Q: A helix leucine, contacted by both a loop and the framework of a nanobody, marks this site on a DUF1659 domain-containing protein from Bacillaceae.

The target is: MAETLLKESRLKLIFDNGVDGDGKQLFKSKTFSNIRLDSTPDELQSAAQAIASLSQKALYGVERNDSSDIQA

The starting nanobody is: QVQLVESGGGLVQAGGSLRLSCAASGFTSSKYVDGWYRQAPGKQRELVAAIVSSGFIAEGDSVKGRFTISRGNAKNTVYLQMNSLSVEDTAVYYCARLKQYSGYRPPPDNKLYWGQGTQVTVSS

Here is the predicted structure of the unmutated complex.
Amino acid sequence: MAETLLKESRLKLIFDNGVDGDGKQLFKSKTFSNIRLDSTPDELQSAAQAIASLSQKALYGVERNDSSDIQA
Amino acid sequence: QVQLVESGGGLVQAGGSLRLSCAASGFTSSKYVDGWYRQAPGKQRELVAAIVSSGFIAEGDSVKGRFTISRGNAKNTVYLQMNSLSVEDTAVYYCARLKQYSGYRPPPDNKLYWGQGTQVTVSS
């Protein structure tokens, strides 16, 4: 039976970056690697808020990007 | 009064390692987020690593796991261990500290504190 094995997690902060000349909303992101694999959503949200405060930018969204091996 | 003082910068050859220190004094809160920023000539200052009060560590993707932020036992010193350095890592490195808050909006008196910076120069 195949299994998934989580091997890497990254935290992506998405910041509001204004609008362009056509009124389209622009975004900027910053990705942080090597986050703990057992991090909880509450912990990640709290950390993202704290890190965003250091950047003095409006936080639009937070994503967790996981990479897993599929093993047989 | 509150103060952040960086040390440990200098000249290092490519492939080498360097450990930066940031001494914090005068802070009274027990919950801080600490970060290391760098600014290369002609570039904007960028956050390269952060550690929050819970001990959660975030390292910027631009340094690809080569840099590690940590705190000393008494939480008065913040370190940045830099490994596998290249010429692109040449910059002034700054430590920064912010009182960590909870809730939707930062308090109006919540202030970001900066150190003076320490120069890191990587030669080929």

How do they meet?

A: That leucine, target L54, lies against binder V33, Y37 and L47, while binder E59 and D61 bond to the backbone of target S33 and T31. Numbering is sequential along each chain, not by antibody convention. All structures and binding effects here are computed, not measured.

Q: Is binding enhanced by the binder substitutions V33W and L98S?

A: No, predicted binding is diminished. V33 rests against target A50 and L54, and L98 against S53, but the variant has no reliable placement. Crowding by tryptophan or loss of leucine's surface could be responsible.

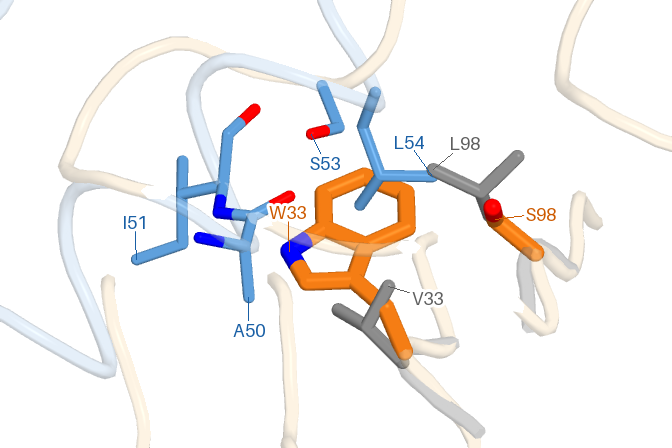
V33W and L98S overlaid on the earlier pose near target A50, S53 and L54, with old side chains gray, new ones orange and target residues blue. Throughout, dashed lines are the polar contacts of just the one model drawn; a bond that most other predictions lack is treated as absent in the text.

Q: Does V52T strengthen the binder's hold?

A: No, modelled binding gets weaker. V52 in CDR2 touches target A47, whereas threonine leaves the docking uncertain. Its hydroxyl may suit this nonpolar patch poorly.

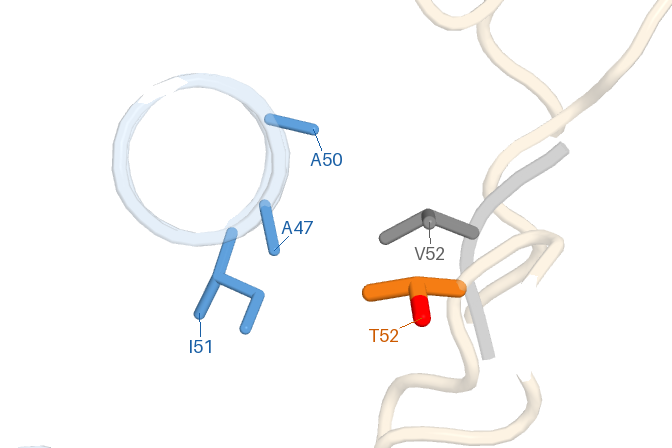
V52T beside target A47, A50 and I51.

Q: What is expected of G35K?

A: Binding is likely impaired. G35 in CDR1 just grazes target L54, and no dependable arrangement emerges with lysine. There is probably little room for a long, charged side chain.

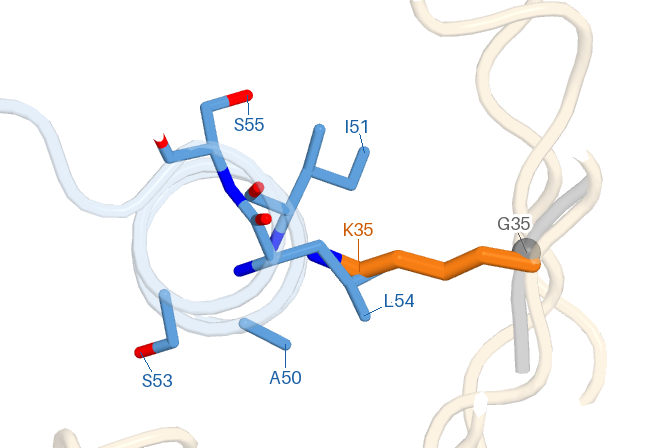
G35K overlaid on the earlier pose near target I51, L54 and S55.

Q: Is D34E an improvement?

A: No, it is predicted to be on par, so the starting design stays. Either acid at this CDR1 position only brushes target L54. Elsewhere, binder F56 trades target E43 for L11.

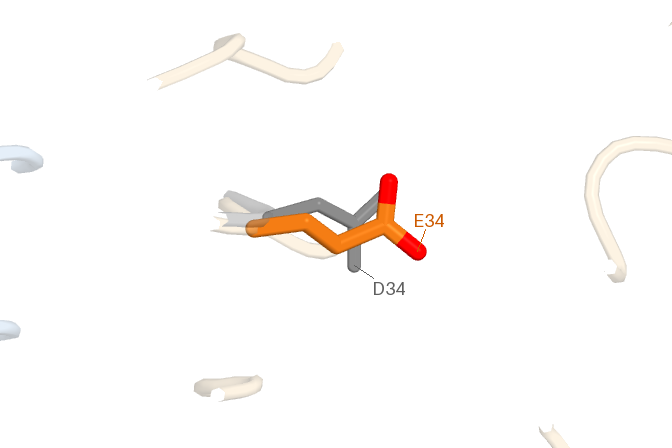
D34E, with no target residue close enough to draw.

Q: Does E59T enhance binding?

A: No, computed binding is diminished. E59 in CDR2 shares a backbone hydrogen bond with target S33, and the variant finds no clear binding mode. Threonine has the same backbone groups, so that contact alone does not explain the loss.

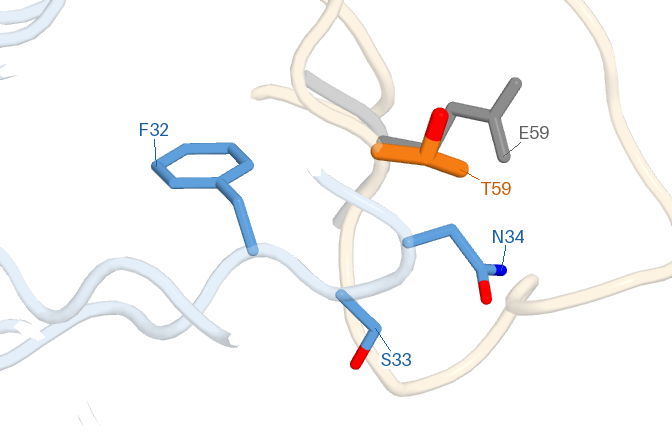
E59T beside target F32, S33 and N34.

Q: Does D34T strengthen the hold?

A: Yes, it strengthens predicted binding and is carried forward. Threonine, like aspartate, hardly reaches target L54, but binder V52 gains contact with target I51. The benefit may be indirect, through how the neighboring residues settle.

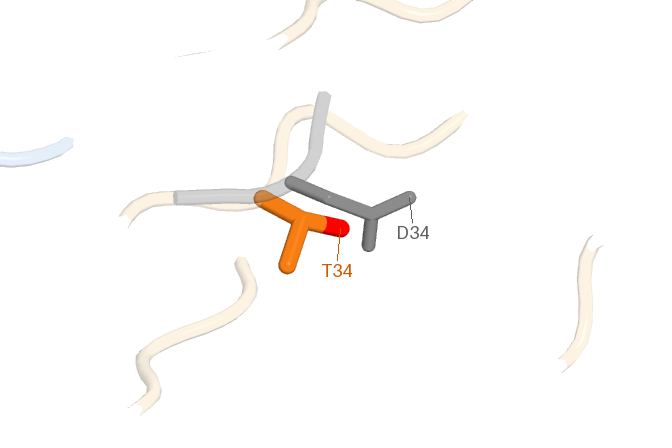
D34T, with no target residue near enough to show.

Q: How should F56M with Y104S compare with the best design so far?

A: Binding is likely impaired. In CDR2, methionine keeps phenylalanine's contacts with target L44 and A47 but exchanges I35 for E43. In CDR3, serine nearly loses tyrosine's contact with target Q49. Binder V52 also loses target I51, though other contacts form. Removing either ring could account for the decline.

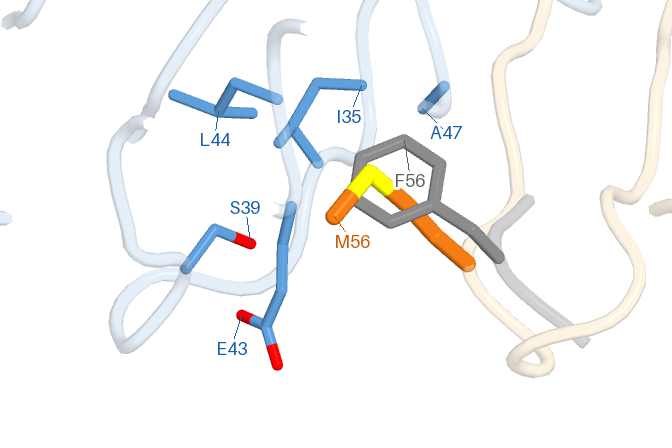
F56M among target I35, E43, L44 and A47.

Q: Is A50W with A96F an improvement?

A: No, it is a large predicted step backward. These alanines, in CDR2 and CDR3, sit at the edge of contact with target L54. With two rings there, no credible complex emerges, perhaps because they occupy space the helix needs.

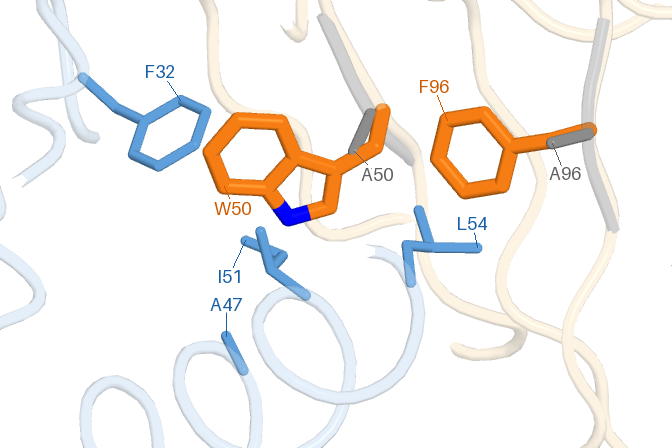
A50W and A96F overlaid on the earlier pose near target F32, I51 and L54.

Q: Is binding enhanced by V33M with E59S?

A: No, it is greatly diminished in the prediction. V33 touches target A50 and L54, and E59 bonds to S33, but the variant cannot be placed reliably. Neither substitution can be blamed separately.

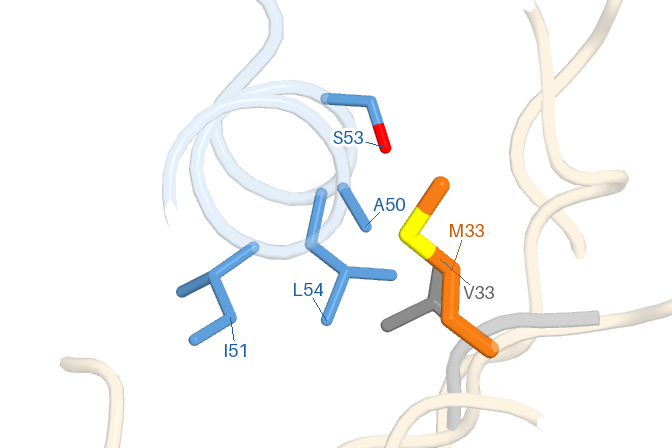
V33M overlaid on the earlier pose near target A50, S53 and L54.

Q: Does V52F tighten the hold?

A: No, modelled binding gets far weaker. Valine nestles against target A47, A50 and I51, while phenylalanine yields no trustworthy fit. The ring is probably too large to sit so near the helix.

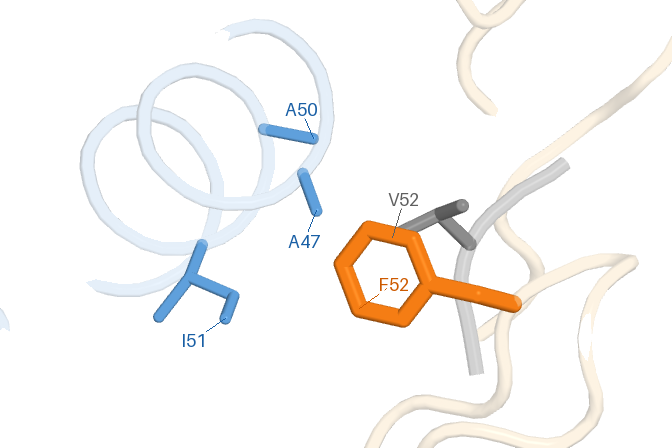
V52F facing target A47, A50 and I51.

Q: What is the expected outcome of E59Y?

A: Binding is likely much impaired. The arrangement bonding E59 to target S33 gives way to uncertain docking. Since threonine also does poorly, glutamate's charge or shape may matter, although the contacts do not show how.

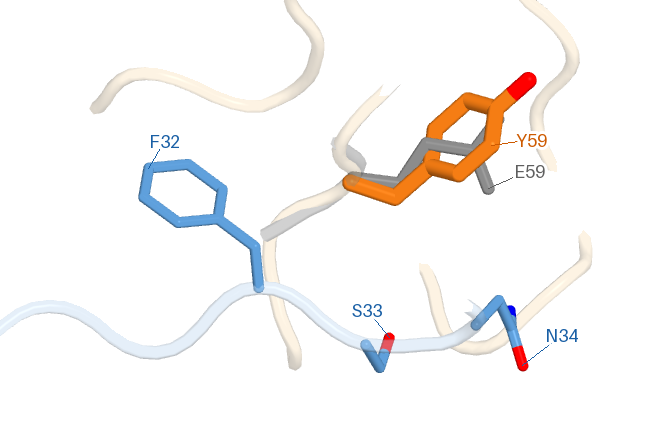
E59Y beside target F32, S33 and N34.

Q: Is V52T an improvement now that D34T is present?

A: No, it is a large predicted step backward. Valine now meets target A47, A50 and I51, and threonine again gives no settled placement. Their similar sizes suggest that polarity is the problem.

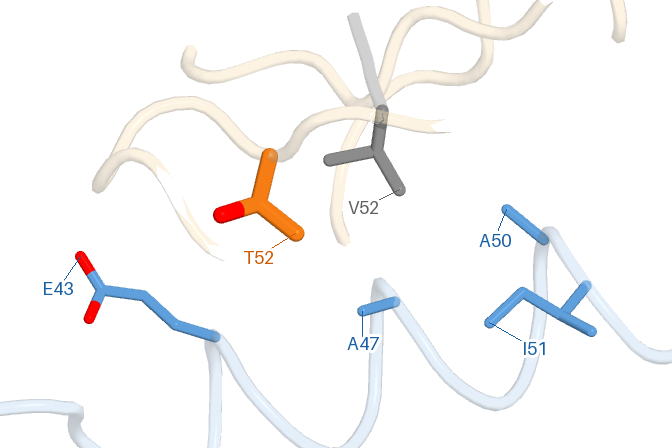
V52T near target E43, A47, A50 and I51.

Q: Does G103Y enhance binding?

A: No, predicted binding is essentially unaltered, and the substitution is not kept. Glycine in CDR3 skims target Q49, while tyrosine finds no lasting partner. Binder Y101 stops resting against target S53, at no evident net cost.

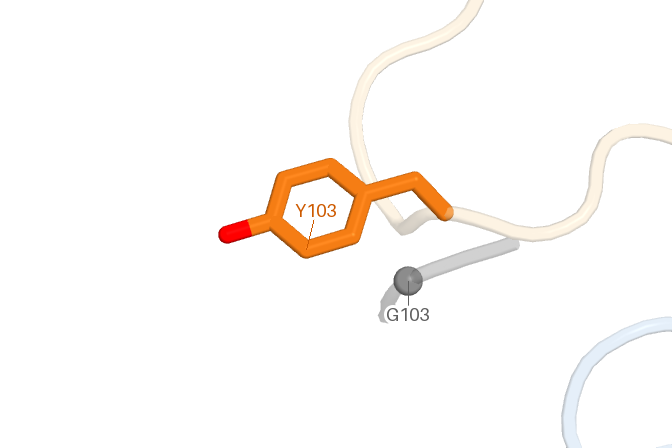
G103Y, with the old binder overlaid on the new pose and no target residue drawn.

Q: Does Y104Q strengthen the hold?

A: Yes, computed binding strengthens, making this the best design so far. Tyrosine leans on target Q49, whereas glutamine has no consistent contact. Binder Y37 gains a hydrogen bond to target S55, and binder V52 loses target I51. These shifts do not clearly explain the gain.

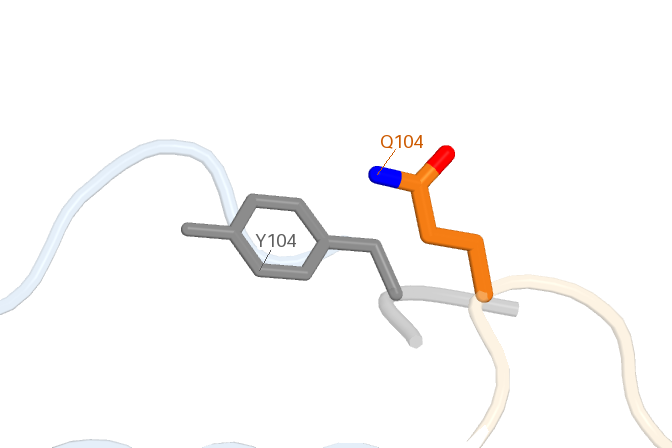
Y104Q, with the old binder overlaid on the new pose and no target residue drawn.

Q: What is expected of L98A with N110H?

A: Binding is likely improved, and both CDR3 substitutions are kept. Alanine retains leucine's contacts with target S53 and L54. Where asparagine has no stable partner, histidine lies against target S53 and hydrogen-bonds to its backbone.

The backbones of binder Y101, G103 and Q104 also gain bonds to target S53, Q49 and L59, respectively, although binder Y37 and V52 lose some contacts. The pair may let the loop settle closer, but their contributions cannot be separated.

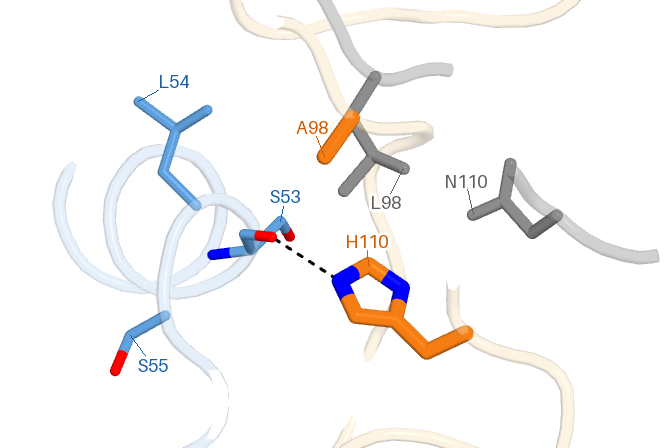
L98A and N110H beside target S53, L54 and S55.

Q: Is binder A50F an improvement over that design?

A: No, it is a large predicted step backward. Alanine scarcely reaches target I51 and L54, while phenylalanine presses against F32 and I51. Binder Y37 and E59 gain contacts too, so lost contacts do not explain the result. The ring may strain a close fit.

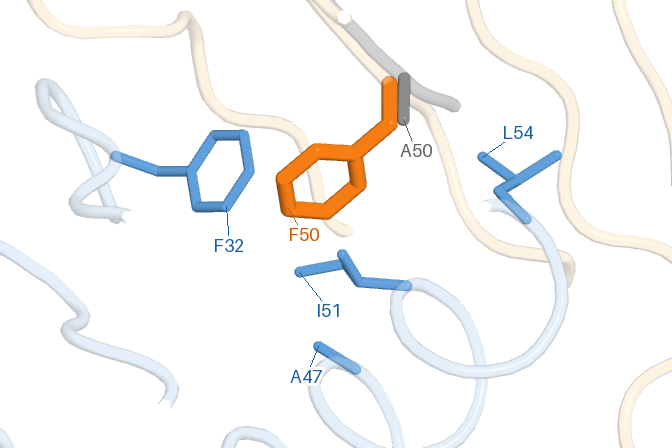
A50F among target F32, A47, I51 and L54.

Q: Is binding enhanced by Q104Y?

A: Yes, predicted binding is enhanced, and tyrosine is kept. It preserves glutamine's backbone bond with target L59, adds a hydrogen bond to Q45, and lies against Q45, Q49, L59 and Y60. Binder A58 also gains target I51, and binder P106 gains target A58. This reverses Y104Q, suggesting that L98A and N110H position the loop where the ring becomes useful.

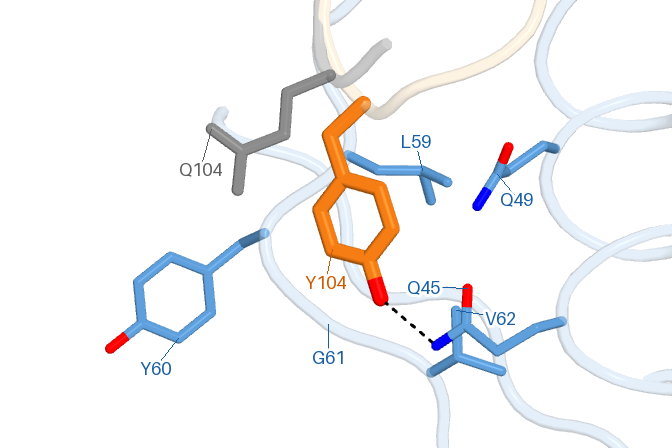
Q104Y among target Q45, Q49, L59 and Y60.

Q: Which design is best overall?

A: The one carrying D34T, L98A and N110H, with Y104 restored. It is predicted to bind far better than the start, with a confidently modelled interface.

Its sequence is: QVQLVESGGGLVQAGGSLRLSCAASGFTSSKYVTGWYRQAPGKQRELVAAIVSSGFIAEGDSVKGRFTISRGNAKNTVYLQMNSLSVEDTAVYYCARAKQYSGYRPPPDHKLYWGQGTQVTVSS

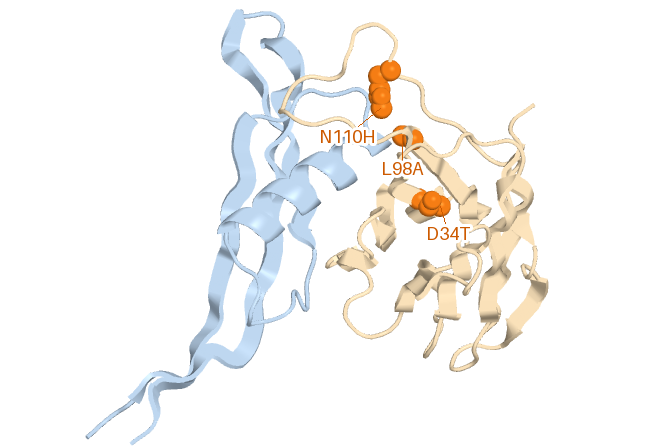
The whole final complex, target pale blue and binder pale orange, with side chains that differ from the start as orange spheres.

Q: What does this target want from a binder?

A: The predictions favor a nonpolar surface for the target's L44 to L54 helix, supplied by binder V33, V52, F56, A58 and A98, with threonine nearby at 34. Along target K30 to S33, they favor backbone hydrogen bonds from binder L47, E59 and D61, flanked by salt bridges from binder D61 and K64 to target R10 and E8. In CDR3, they favor A98 together with H110 at target S53 and, in that setting, tyrosine at 104.

They disfavor bulk at binder positions 35 and 50, a polar or aromatic replacement for V52, and the tested replacements for E59. Small binder residues facing the helix appear to provide room that is best left unfilled.